Interviewer: The target is a DUF2249 domain-containing protein from Pseudomonadota.

Target sequence: MSHDTLLDAGVHCFDARGVARRFRHAAIFGALEALHPGETMRFFNDHNPLPLIAQLRDRFGDRLTFSYRKTDPDLTVIDIGVTDPAATTQDKHANGGCCGSCG

Starting nanobody sequence: EVQLVESGGGLVQPGGSLTLSCAASGFTFSKYFMAWYRQAPGKKRELVAGIDLKGFTWYDDSVKGRFTISRDNAKNSVYLQMNSLRAEDTAVYYCARFDVRSDDDEPDVWGQGTLVTVSS

Co-folded model of the target and the binder:
Amino acid sequence: MSHDTLLDAGVHCFDARGVARRFRHAAIFGALEALHPGETMRFFNDHNPLPLIAQLRDRFGDRLTFSYRKTDPDLTVIDIGVTDPAATTQDKHANGGCCGSCG
Amino acid sequence: EVQLVESGGGLVQPGGSLTLSCAASGFTFSKYFMAWYRQAPGKKRELVAGIDLKGFTWYDDSVKGRFTISRDNAKNSVYLQMNSLRAEDTAVYYCARFDVRSDDDEPDVWGQGTLVTVSS
Repeated sequence: MSHDTLLDAGVHCFDARGVARRFRHAAIFGALEALHPGETMRFFNDHNPLPLIAQLRDRFGDRLTFSYRKTDPDLTVIDIGVTDPAATTQDKHANGGCCGSCG
Repeated sequence: EVQLVESGGGLVQPGGSLTLSCAASGFTFSKYFMAWYRQAPGKKRELVAGIDLKGFTWYDDSVKGRFTISRDNAKNSVYLQMNSLRAEDTAVYYCARFDVRSDDDEPDVWGQGTLVTVSS
């Protein structure tokens, strides 16, 4: 996984392909809990995780958005955004570009 | 016993339409994520469309705008409306159920499949 030194606009790559499936859901829940409103996890997976998405919607409700960036047979990339109705906040440490190629 | 039974497959010309149905039994249908997969000869089984227990849908890019998944919880059924069919849509179509409590994101119940052939 290419690790950018600083994610811009609050986009953070999470590549699950090297993590045993047994741990992925718990790790993703924990990582999403750490994100602030306006931030995005760019999630890389080796399959389309529809049950995970349903679990996330159940736990977090309307606070999460999901945008599929890529859905190849062996690579699914989803931007999972954390929302806040008042969230106009820009991450002050953001720089340009996030890894569409984090995998 | 938990069962998924597909129906509605057949032979259709390019540009035509079919509606697939999947009747579920043996479980509380309204509490499960349901999906359609397809497998063309010599290819891997691939996810086509999904619908969660609250009605949120997902579609593979190859079928988006042409296929519509829906569910009827009162009839314990999930449907796939297929429009503007193309030769590359030829496959055996499978209804599948996901156990949303599992960590592996794999269907835990499959139907027997129904063949869709798109040929002039």

Designer: Every structure and binding effect here is predicted by computer, not measured.

Interviewer: How does the nanobody fare with p.Asp103Phe + p.Asp105Leu?

Designer: The pair is computed to be unfavorable. In CDR3, Asp103 forms a salt bridge with target Arg22, and Asp105 hydrogen-bonds to target His25, His47 and the Leu52 backbone. Hydrophobic replacements cannot make those bonds, which may explain why this candidate has no reliable placement.

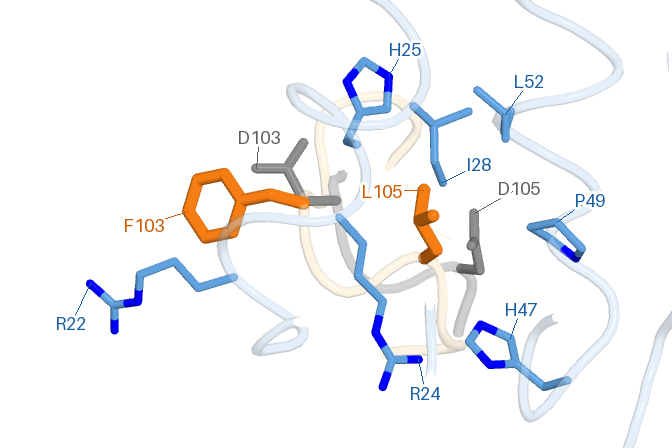
p.Asp103Phe + p.Asp105Leu near target Arg22, His25 and His47, with old side chains gray, new ones orange and target residues blue. Throughout, dashed lines are the polar contacts of just the one model drawn; the text goes by what most predictions agree on, which may be fewer bonds.

Interviewer: What about p.Asp103Asn?

Designer: It comes out about level. The neutral amide gives up the salt bridge and only grazes target Arg21, Arg22 and His25, so that bridge seems dispensable. The starting design remains the current lead.

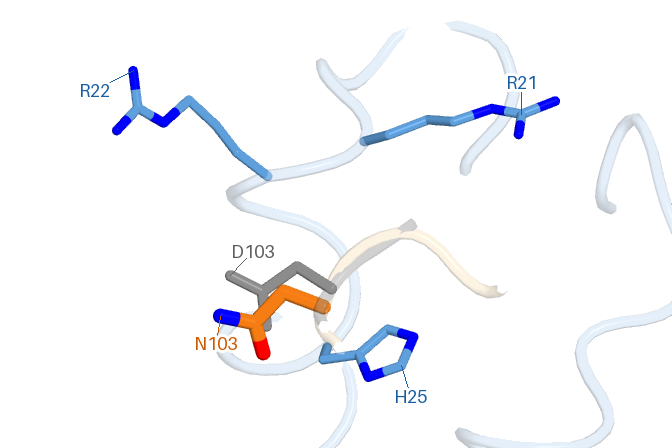
p.Asp103Asn beside target Arg21, Arg22 and His25.

Interviewer: And p.Trp58Gly + p.Asp104Tyr?

Designer: That comes out far behind in the prediction, without a dependable binding mode. Glycine removes the CDR2 ring that lies against target Asn48, Leu50, Tyr68 and Thr71. Binder Asp104 bonds to target Arg21 through its backbone, as tyrosine also could, so the missing ring is the likelier cause.

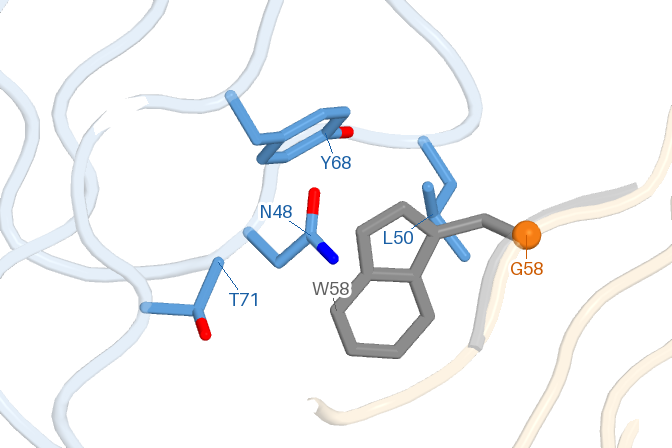
p.Trp58Gly laid onto the earlier pose, with target Asn48, Leu50, Tyr68 and Thr71.

Interviewer: What does p.Phe33Ile do in CDR1?

Designer: It is computed to be strongly favorable and becomes the current lead. Phenylalanine contacts target Leu50 and Ala54, whereas isoleucine meets Leu50 and Pro51. Binder Phe98 now reaches target Leu50 as binder Trp58 leaves it, and binder Ser102 meets target Pro51. The smaller, branched side chain may let the loops settle around this hydrophobic patch.

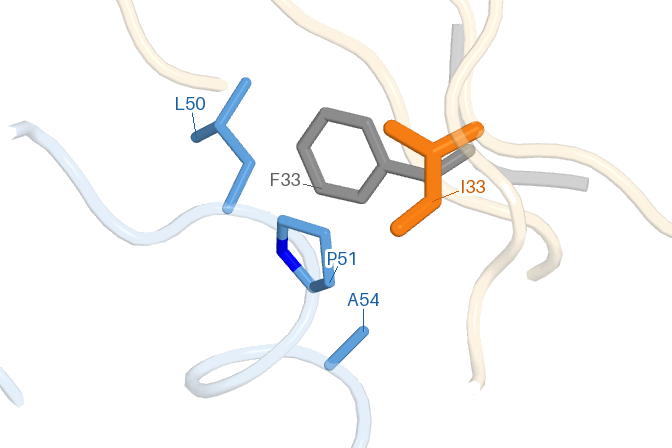
p.Phe33Ile with target Leu50, Pro51 and Ala54.

Interviewer: On that background, how does p.Gly50Trp + p.Asp52Phe do?

Designer: The prediction puts it far behind. In CDR2, Gly50 skims target Leu50, and Asp52 skims target Ala54 and Arg57. Two large rings may not fit there, though no trustworthy complex emerges to show it.

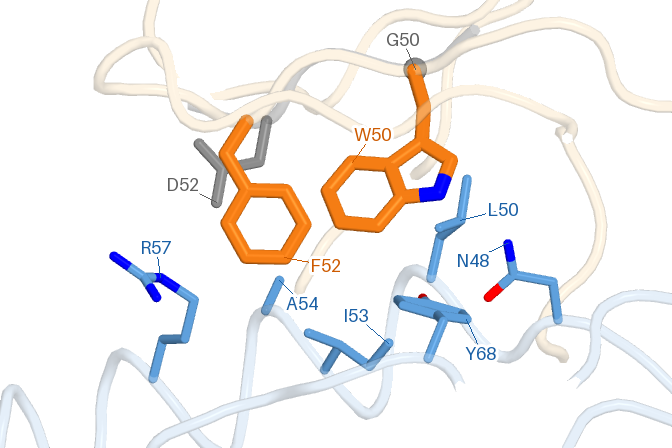
p.Gly50Trp + p.Asp52Phe near target Leu50, Ala54 and Arg57.

Interviewer: And p.Ala35Phe?

Designer: It is computed to be strongly unfavorable, and its placement is uncertain. Binder Ala35 only brushes target Leu50, but a light contact need not mean there is room for a ring.

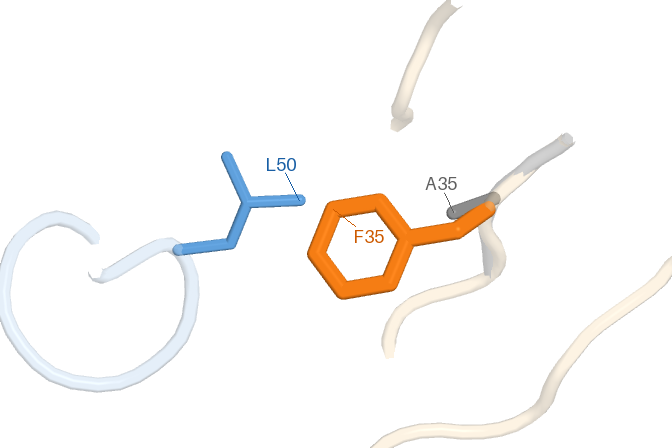
p.Ala35Phe laid onto the earlier pose, beside target Leu50.

Interviewer: What happens with p.Asp103Ser?

Designer: The prediction is essentially unchanged, so Asp103 stays. In the current lead it merely grazes target Arg21 and His25, and serine is similarly peripheral. A salt bridge appears between binder Asp52 and target Arg57, without evident benefit.

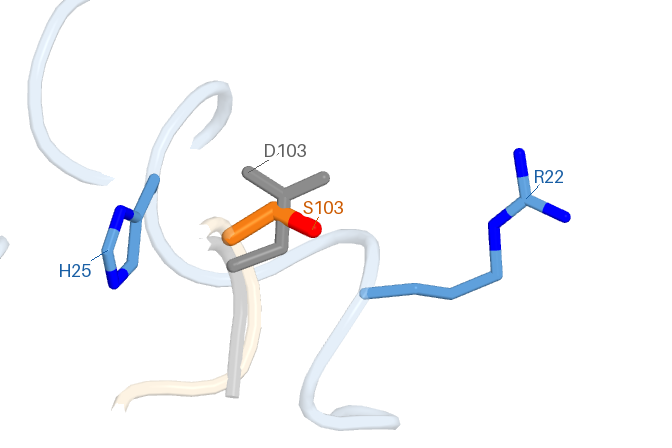
p.Asp103Ser with target Arg22 and His25.

Interviewer: How about p.Asp105Tyr?

Designer: It comes out roughly even and is not kept. Tyrosine trades aspartate's hydrogen-bond network for a backbone bond to target His47, while resting against target His47, Pro49, Pro51 and Leu52. Nearby, binder Asp104 replaces Glu106 as the salt-bridge partner of target Arg21. Gains and losses appear to cancel.

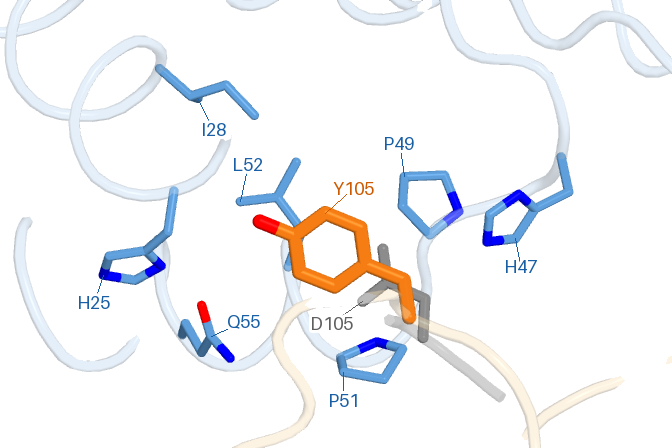
p.Asp105Tyr among target His25, His47, Pro49, Pro51 and Leu52.

Interviewer: And p.Phe98Ile, also in CDR3?

Designer: That is computed to be neutral, so Phe98 remains. Isoleucine keeps the contact with target Pro51 but loses target Leu50, which binder Trp58 picks up, perhaps in compensation.

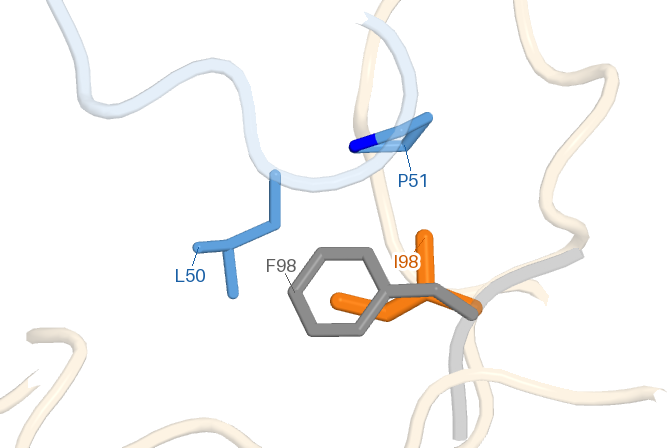
p.Phe98Ile beside target Leu50 and Pro51.

Interviewer: What comes of p.Asp52Ser + p.Glu106Val?

Designer: This candidate comes out far behind in the prediction. Ser52 gains a hydrogen bond to target Asp58, but Val106 loses the salt bridge to target Arg21. The nanobody also shifts, taking its Trp58 off target Tyr68 and Thr71. Either mutation could be responsible.

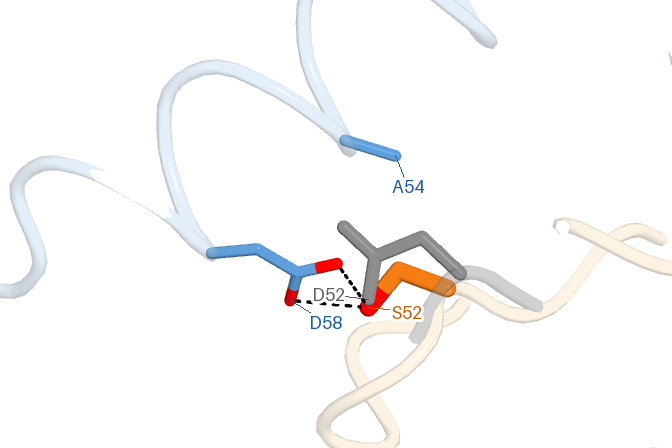
p.Asp52Ser near target Ala54 and Asp58, with the old binder laid onto the new pose.

Interviewer: What about p.Ala35Leu?

Designer: It is computed to be highly unfavorable, with no convincing bound arrangement. Since leucine and phenylalanine both fare badly, this spot beside target Leu50 probably needs a small residue.

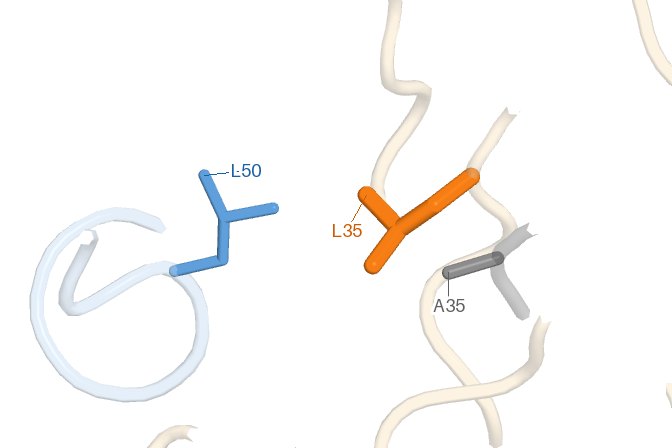
p.Ala35Leu beside target Leu50.

Interviewer: And p.Glu106Asp?

Designer: It makes little predicted difference and is not carried forward. The shorter acid still pairs with target Arg21, suggesting that charge matters more than reach.

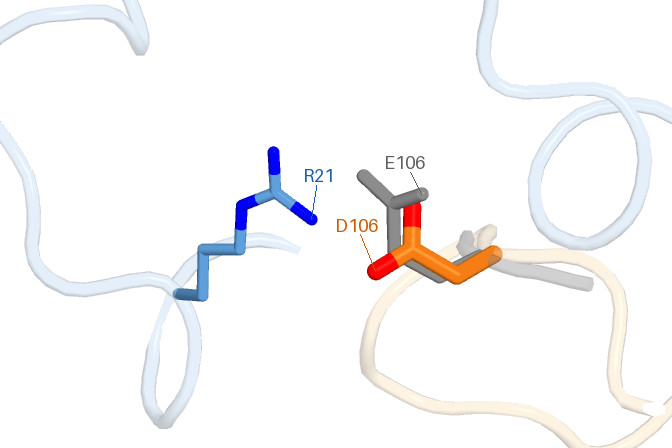
p.Glu106Asp with target Arg21.

Interviewer: How does p.Trp58Arg + p.Asp104Tyr fare?

Designer: It comes out ahead in the prediction, and both mutations join Ile33 in the current lead. Where Trp58 lies against target Tyr68 and Thr71, Arg58 lies along target Leu50 and Tyr68 and hydrogen-bonds to the latter. Its long chain and polar tip may offset the like charge of target Arg57 nearby. Tyr104 keeps the backbone bond to target Arg21 and leans on Arg21 and Arg22. In the binder framework, Glu46 meets target Pro73 and Asp61 forms a backbone bond with target Thr71, although Asp60 approaches target Asp72, another acid.

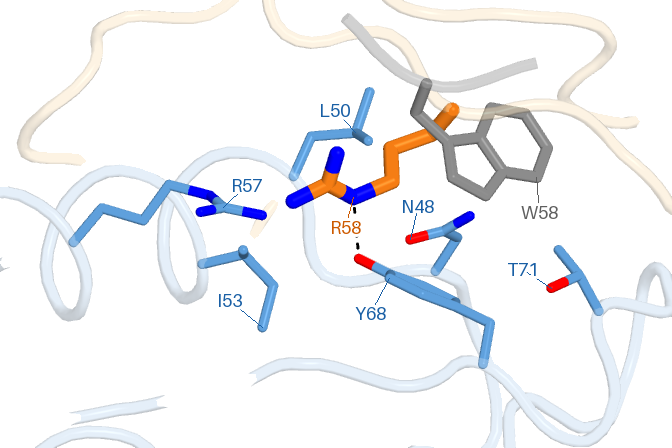
p.Trp58Arg among target Leu50, Arg57, Tyr68 and Thr71.

Interviewer: What does p.Glu106Trp do from there?

Designer: It is computed to be unfavorable. The salt bridge to target Arg21 disappears, and tryptophan finds no lasting contact to replace it.

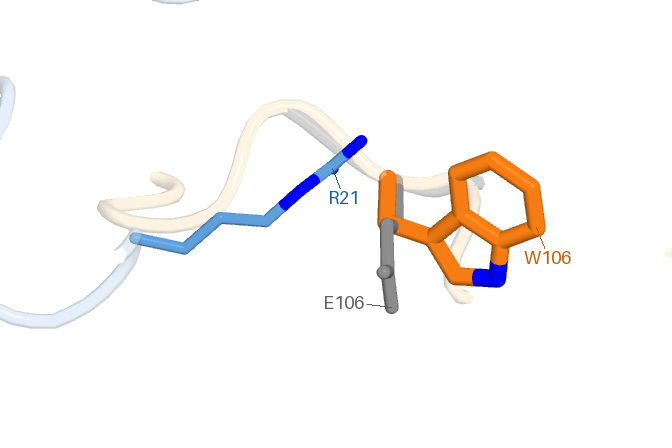
p.Glu106Trp with target Arg21.

Interviewer: And the reversion p.Tyr104Asp?

Designer: It comes out about level, so Tyr104 stays. Aspartate retains the backbone bond and packing with target Arg21, losing the contact with Arg22. That points to binder Arg58 as the main source of the pair's gain.

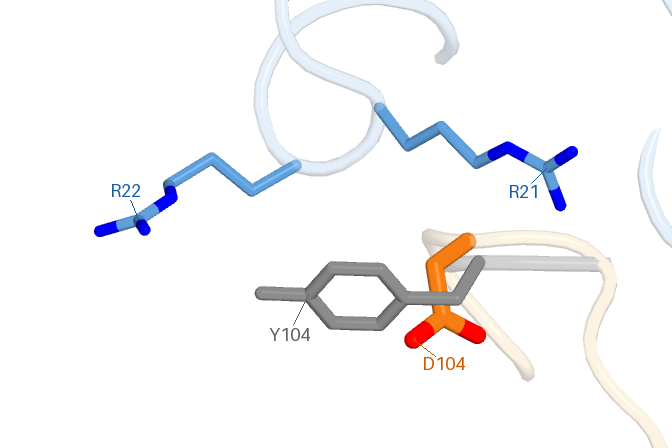
p.Tyr104Asp beside target Arg21 and Arg22.

Interviewer: What about p.Gly50Trp + p.Phe56Tyr?

Designer: The prediction leaves it far behind, with no reliable placement. Binder Phe56 rests against target Arg57, and tyrosine adds just a hydroxyl. Both candidates carrying Trp50 fare badly, so crowding near target Leu50 is plausible, although neither isolates that mutation.

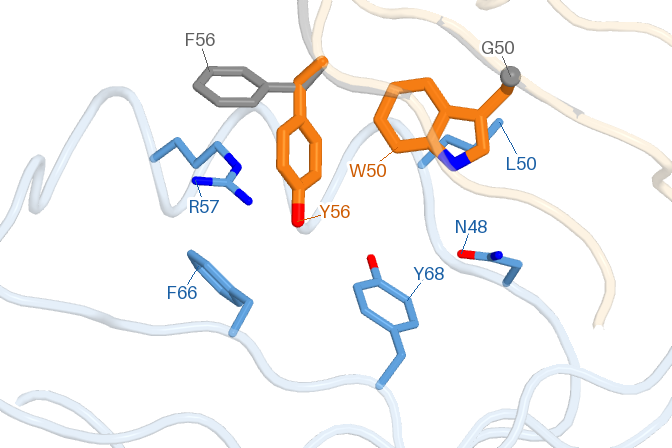
p.Gly50Trp + p.Phe56Tyr laid onto the earlier pose, with target Leu50, Arg57 and Tyr68.

Interviewer: And p.Asp52Val?

Designer: It is computed to be strongly unfavorable. Aspartate only brushes target Ala54, whereas valine contacts target Leu50, and binder Arg58 no longer sits close to target Arg57. These contacts do not explain the drop.

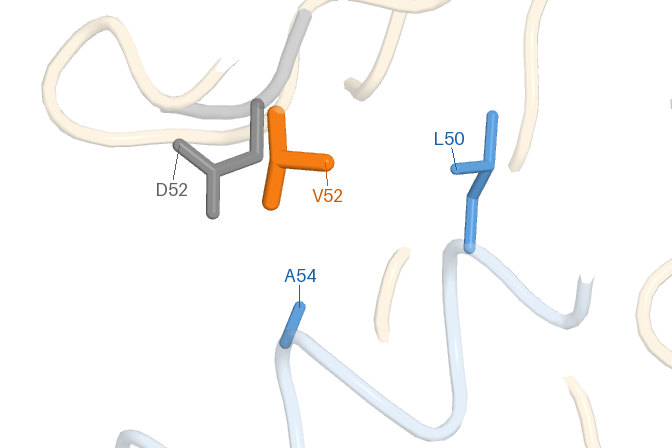
p.Asp52Val near target Leu50 and Ala54.

Interviewer: Which candidate is best overall?

Designer: The one carrying p.Phe33Ile + p.Trp58Arg + p.Asp104Tyr. It comes out far ahead of the start in the prediction, with moderate confidence in its modelled interface.

Final sequence: EVQLVESGGGLVQPGGSLTLSCAASGFTFSKYIMAWYRQAPGKKRELVAGIDLKGFTRYDDSVKGRFTISRDNAKNSVYLQMNSLRAEDTAVYYCARFDVRSDYDEPDVWGQGTLVTVSS

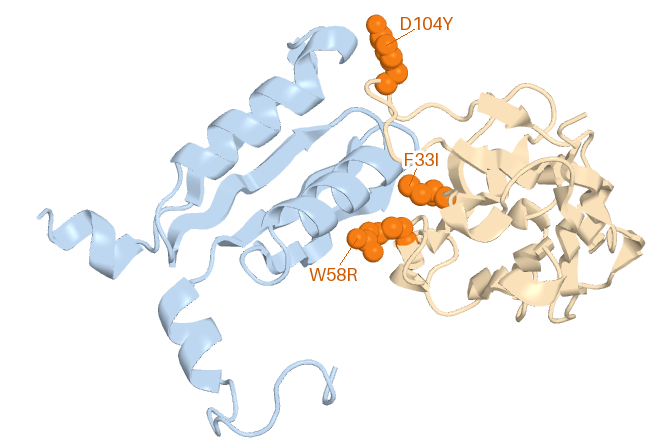
The whole final complex, with the target pale blue, the binder pale orange and side chains that differ from the start as orange spheres.

Interviewer: So what does this target want from a binder?

Designer: The predictions favor well-fitted hydrophobic side chains over target Leu50 and Pro51: isoleucine at binder position 33, and phenylalanine or isoleucine at 98. At binder position 58 they favor arginine, which both lies against target Tyr68 and hydrogen-bonds to it, while binder Phe56 covers target Arg57.

In CDR3, they favor an acid of either length at 106, facing target Arg21. Position 105 accepts hydrogen-bonding aspartate or closely packed tyrosine near target His47. Position 104 bonds through its backbone and takes aspartate or tyrosine, and 103 tolerates small polar residues.

They argue against bulk at binder position 35, and probably against bulk at 50 or glycine at 58. Binder Asp52 is best retained too: its contacts look slight, yet every candidate that replaces it comes out far behind in the prediction.